A phenylalanine sits at the end of an acid-rich helix in our target, a HicB family antitoxin from an Idiomarinaceae toxin-antitoxin system. Its greasy ring shares the neighborhood with loops and strands that mix hydrophobic, polar and charged side chains.

The target sequence: MSQKLLRHRGYQGTVEVDFDKSCLYGKVLFIKSLITYAGATPDELKASFEQEVDEYIADCEAFNVEPEKPFSGTFQIRCSAELHKELSSEALNAGVSFNKYVVALLEQGTREQ

The starting binder, a 120-residue nanobody: DVQLVESGGGLVQAGGSLRLSCAASGFTFRNNDMYWGRQAPGKGREWVSGIDFLGGTIAYASSVKGRFTISRDNAKNTLYLQMNNLKPEDTALYYCAKWSKLGPEENAYWGQGTQVTVSS

Every structure and binding effect described here is a computational prediction, with nothing measured. Residues are numbered sequentially along each chain, not by an antibody scheme. Each round mutates the template, meaning the best binder so far, and mutations carry forward only when the variant improves on it.

Round 1 is F27K/N31R/K101Y, and the predicted binding call is a loss. Two mutations put positive charge into the binder's CDR1 loop, and the third removes one from CDR3. Neither the starting binder nor this variant settles reliably on the target, so contacts cannot explain the result.

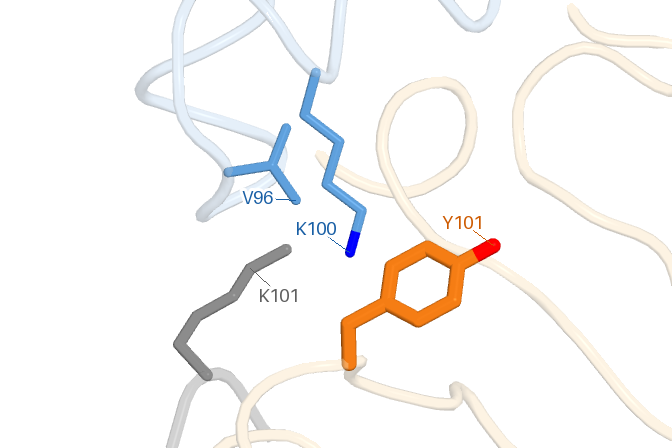
K101Y near target V96 and K100, with the old binder laid onto the new pose; old side chains are gray, new ones orange and target residues blue. Throughout, dashed lines are the polar contacts of just the one model drawn; the text follows the consensus of the predictions, so the two can differ.

Round 2 looks at S100V/P104D/N107Y, and the prediction is greatly enhanced binding. The binder now has a well-defined position. Its V100 rests against target F63, the phenylalanine at the helix end, while Y107 covers both F63 and V65. Binder D104 forms a salt bridge with target K32. Burying a greasy patch and pairing opposite charges could both help, but their shares cannot be separated here. All three CDR3 mutations enter the template.

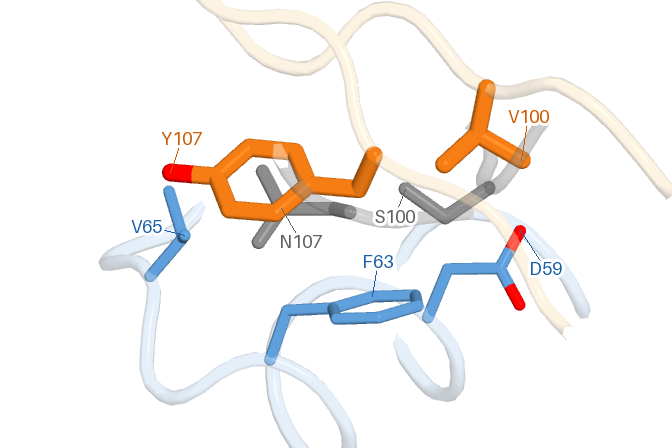
S100V and N107Y with target D59, F63 and V65.

In round 3, the K101R variant is predicted to bind less tightly than the template. Both lysine and arginine lie against target L34 and make a backbone-to-backbone hydrogen bond with it. Arginine even adds a hydrogen bond to the backbone of target K32, so the contacts leave this loss unexplained.

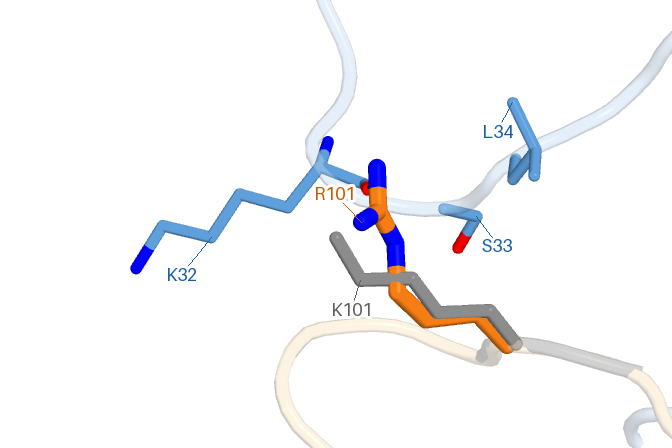
K101R with target K32, S33 and L34.

Round 4's N31Y renders the binder far less potent in the model. The asparagine hydrogen-bonds to target S48, E52 and the backbone of A38, bonds to T36 through its own backbone, and nestles against Y37. Tyrosine only grazes A38, S48 and E52, and binder F53 and L54 lose contacts with the target's strands. The ring is probably too large for this snug polar spot.

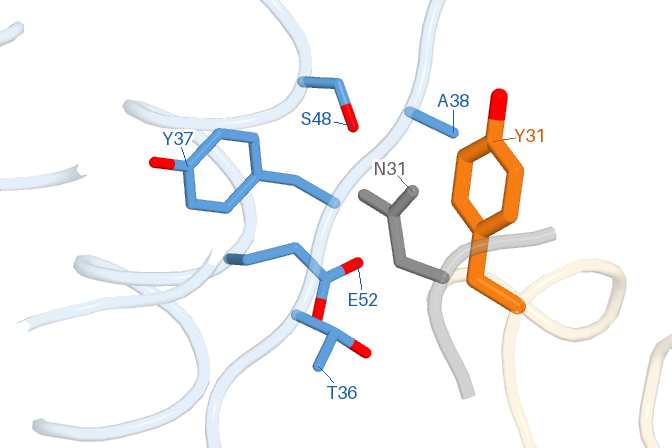
N31Y with target T36, Y37, A38, S48 and E52.

For N31S in round 5, the computed binding call is a large loss. The variant has no dependable placement on the target. Serine can hydrogen-bond, but it is shorter than asparagine and may be unable to reach all the same partners.

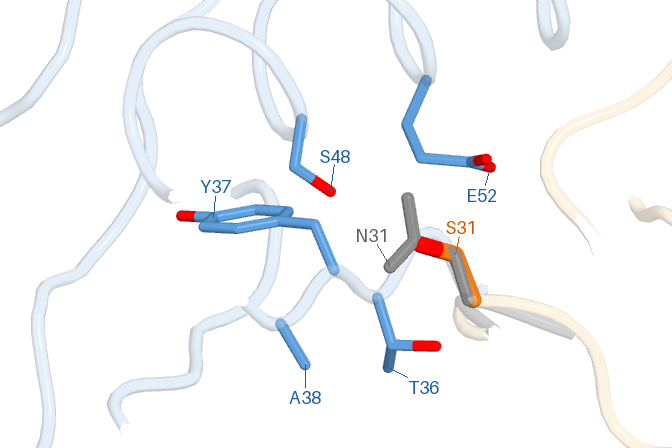
N31S laid onto the earlier design's pose, with target T36, Y37, A38, S48 and E52.

Round 6 tries L102F, which is predicted to reduce binding sharply. The binder's leucine sits among target Y56, D59, C60, F63 and V65, and phenylalanine touches exactly the same residues. The contacts alone give no explanation, though a flat, rigid ring may fit poorly where a smaller branched chain is comfortable.

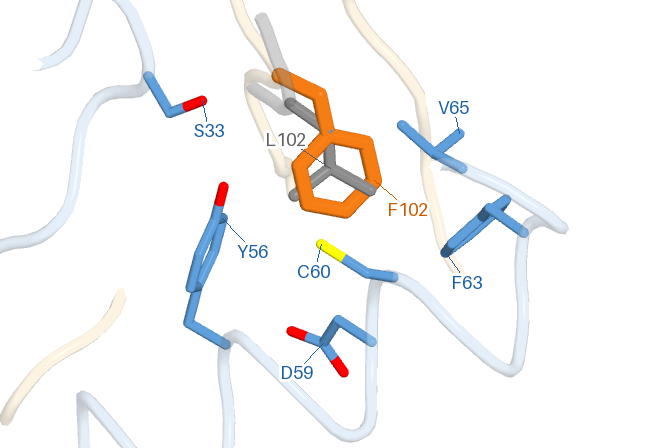
L102F with target Y56, D59, C60, F63 and V65.

The Y107L variant of round 7 is expected to bind less tightly than the template. Leucine keeps the contact with target F63 but misses V65, and binder Y109 comes away from target A62. Greasiness alone seems insufficient here, perhaps because spanning the patch takes a broad ring.

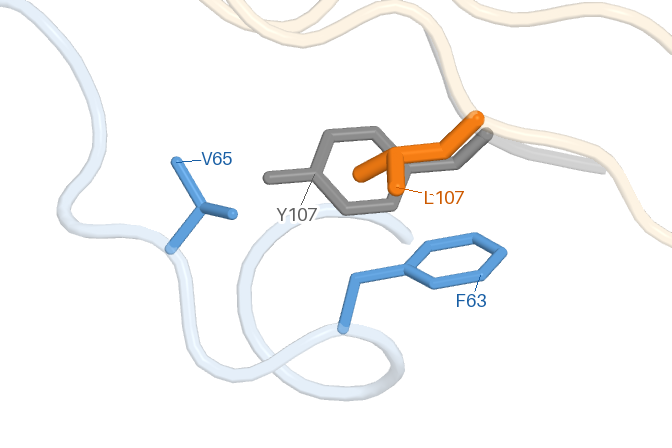
Y107L with target F63 and V65.

In round 8, T28N lowers the binder's predicted potency. Threonine holds target E55 through both its backbone and its hydroxyl. Asparagine keeps the backbone bond but loses the other, leaning on target Q51 instead. Binder N31, F53 and L54 also shed contacts, suggesting that a small CDR1 disturbance spreads to CDR2.

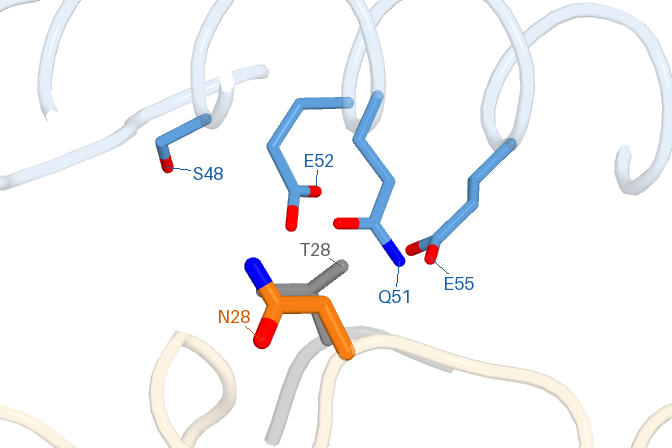
T28N with target S48, Q51, E52 and E55.

Round 9 is G56D, and the predicted binding call is a gain. This CDR2 glycine hardly reaches target K21, whereas aspartate forms a salt bridge with it. The new negative charge also lies near target D18, but the attraction apparently outweighs that repulsion. G56D joins the template.

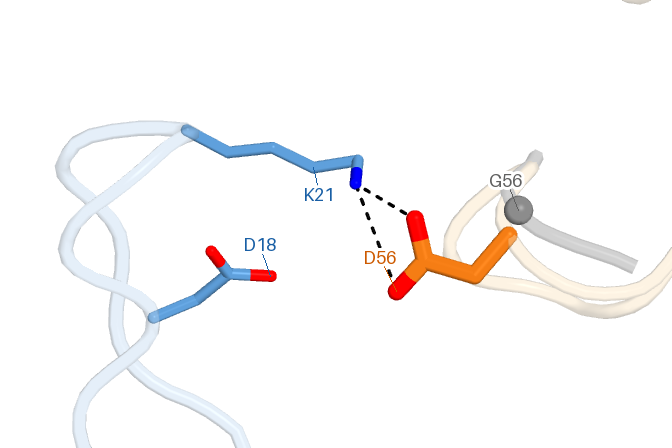
G56D with target D18 and K21.

Round 10 looks at T28S/N31S/A108F, and the prediction is much weaker binding. Binder S28 trades the bonds to target E55 for one to E52. S31 keeps much of the asparagine's network but loses its hydrogen bond to E52. F108 finds no lasting partner, where alanine brushed target F63. N31S was costly alone on the previous template, making it a likely contributor, though the other two may matter too.

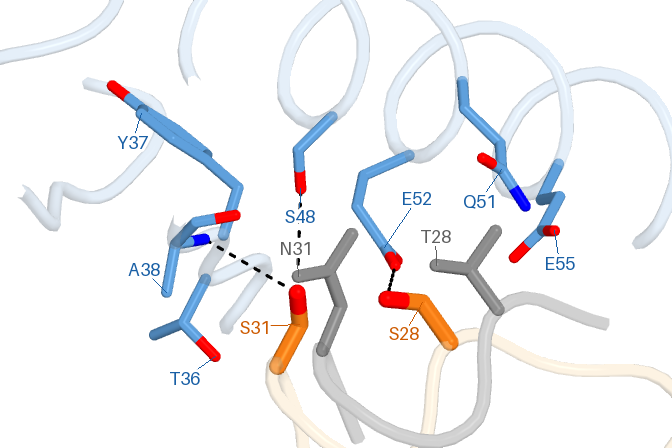
T28S and N31S with target T36, Y37, A38, S48, E52 and E55.

In round 11, the Y109F variant is modelled as binding about as tightly as the template. Removing the hydroxyl removes a hydrogen bond to target D59, but the ring still lies across D59, A62 and F63. That bond seems to add little, possibly because water is an equally good partner. The template keeps its tyrosine.

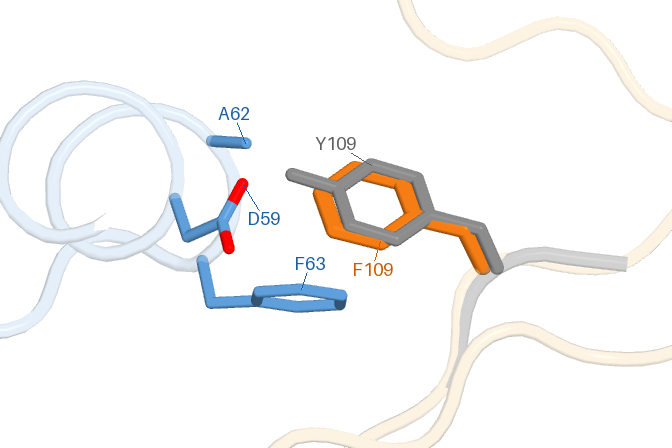
Y109F with target D59, A62 and F63.

Round 12's F53V renders the binder far less potent by computation. The phenylalanine covers target strand residues Y25, T36, Y37 and A38, while valine holds on to nothing consistently. Binder N31 also loses contacts with T36, Y37 and A38, so the ring may both anchor CDR2 and help seat CDR1.

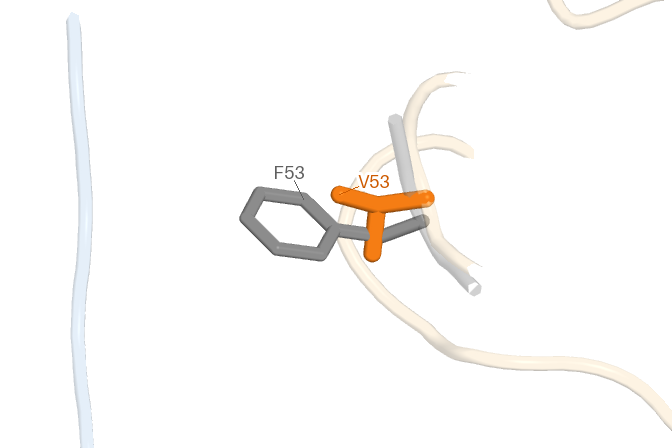
F53V with the old binder laid onto the new pose and no target residue near enough to draw.

For R30G/W99I/V100S in round 13, the predicted binding call is a large loss. G30 gives up the arginine's faint contacts, I99 loses the tryptophan's hold on target L34, and S100 sits against target D59 instead of F63. Binder K101 gains helix contacts, including a salt bridge to target E52, while N31 loses strand contacts. The binder appears to shift, and no single mutation can take the blame.

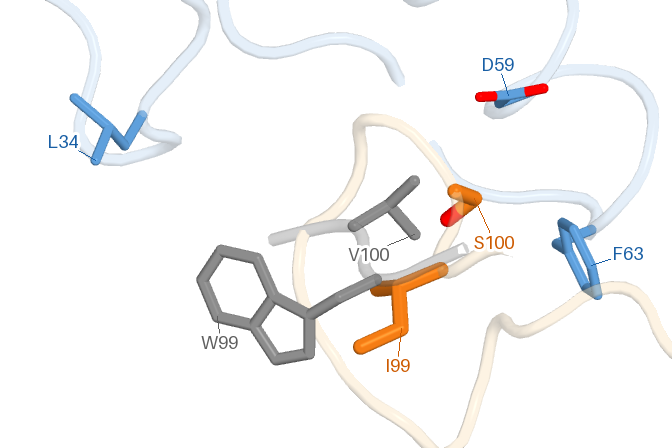
W99I and V100S with target L34, D59 and F63.

Round 14 tries Y107V, which is predicted to reduce binding. Like leucine, valine touches target F63 and falls short of V65. Binder Y109 again leaves target A62, and W99 leaves target L34. Both smaller side chains point to the value of tyrosine's reach.

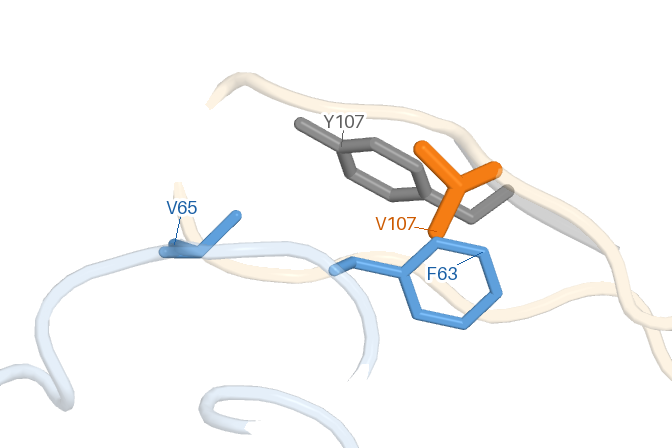
Y107V with target F63 and V65.

The Y109I variant of round 15 is expected to bind less tightly than the template. Isoleucine retains target F63 but loses D59 and A62. Since phenylalanine did about as well as tyrosine without the hydrogen bond, the missing ring surface is the likelier cause.

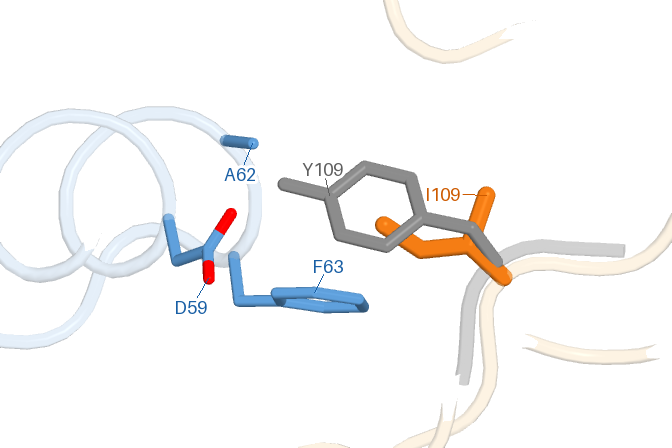
Y109I with target D59, A62 and F63.

In round 16, F53I/L54I/G103D cuts the binder's predicted potency steeply. In the template, F53 and L54 both lean on target Y25, and the G103 backbone hydrogen-bonds to target S33. The variant's position is too uncertain to read. Losing the ring could hurt, as could replacing a flexible glycine, but this round isolates neither.

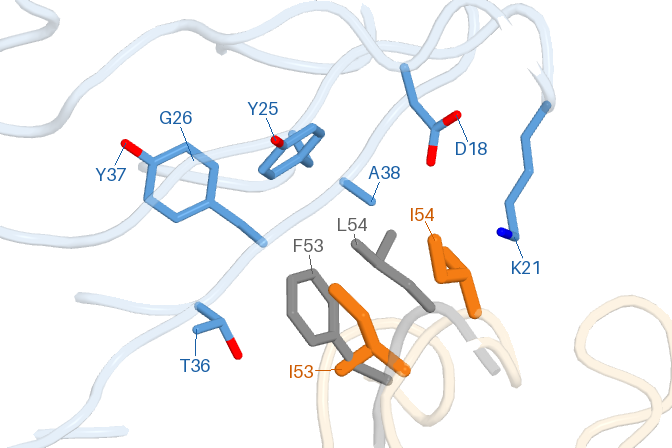
F53I and L54I laid onto the earlier design's pose, with target Y25, T36, Y37 and A38.

Round 17 is D56G/K101Y/Y107G, and the computed binding call is a large loss. It removes the binder's partner for target K21, replaces the lysine beside target L34, and deletes the ring over target F63 and V65. No clear binding mode emerges. Earlier rounds suggest that the changes at 56 and 107 both cost something, while the share of K101Y is unknown.

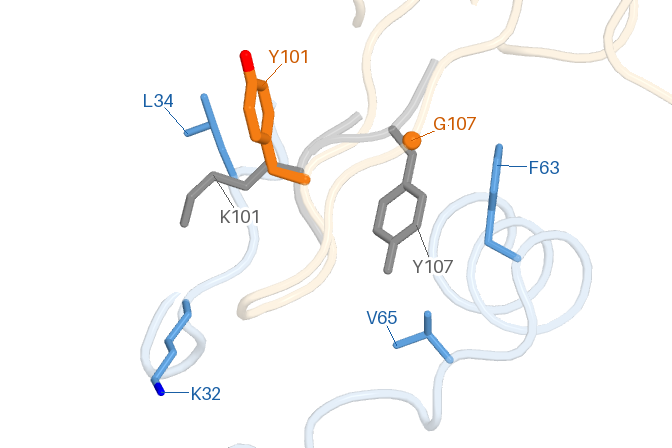
K101Y and Y107G with target K32, L34, F63 and V65.

Round 18 looks at N31H, and the prediction is greatly reduced binding. Histidine preserves the hydrogen bonds to target A38, S48 and E52 but loses touch with T36. Binder F53 slips off target A38, while T28 gains a bond to target Q51. These modest changes only partly explain so large a drop, though the bulkier ring may strain the local geometry.

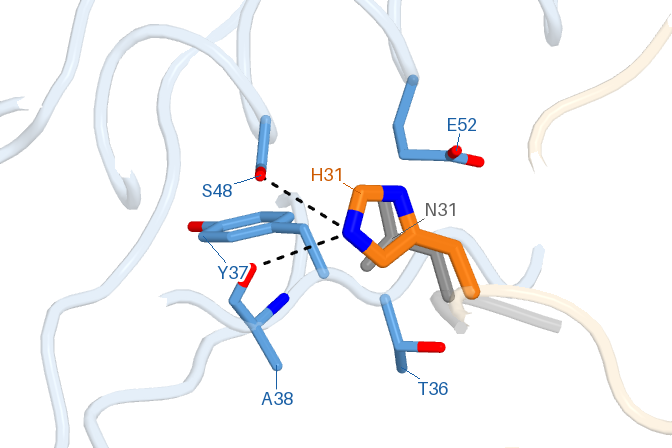
N31H with target T36, Y37, A38, S48 and E52.

In round 19, the R30K/F53S/L102I variant is predicted to bind far less tightly than the template. Neither K30 nor S53 keeps a stable contact, and I102 retains target D59 and C60 while losing Y56, F63 and V65. Binder N31 loses the same strand contacts as it did with F53V, which hints at the missing ring without clearing the other mutations.

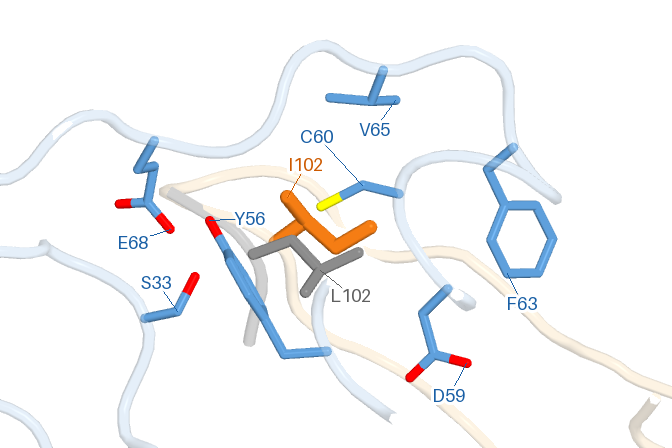
L102I with target Y56, D59, C60, F63 and V65.

The best design overall is the template from round 9, which carries G56D/S100V/P104D/N107Y and is predicted to bind far better than the start.

Its sequence: DVQLVESGGGLVQAGGSLRLSCAASGFTFRNNDMYWGRQAPGKGREWVSGIDFLGDTIAYASSVKGRFTISRDNAKNTLYLQMNNLKPEDTALYYCAKWVKLGDEEYAYWGQGTQVTVSS

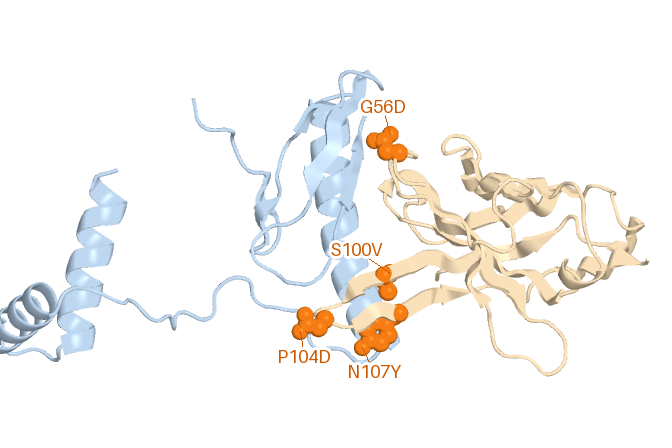
The whole final complex, with the target pale blue, the binder pale orange and side chains that differ from the start as orange spheres.

The predictions favor a binder that surrounds target F63 with well-fitted hydrophobic side chains. In CDR3 that means leucine at 102, a tyrosine at 107 that also reaches target V65, and an aromatic ring at 109, with or without its hydroxyl. Binder V100 joins this cluster, although it was never tested alone. Along the neighboring target loop, the backbones of binder K101 and G103 supply hydrogen bonds, and lysine is preferred to arginine at 101.

Toward the target's strands, the predictions favor phenylalanine at binder position 53, asparagine at 31 to link strand and helix, and threonine at 28 to hold target E55. They also favor complementary charges: binder D56 pairs with target K21, D104 with K32, and K98 with D59. Only the first of these pairs was tested in isolation.

The changes to avoid, by these predictions, are resizing N31, swapping the rings at 53, 107 or 109 for smaller aliphatic side chains, and putting phenylalanine at 102. Even variants that keep or add contacts can fare worse, so modelled binding appears to depend on how well each side chain fits as well as on what it touches.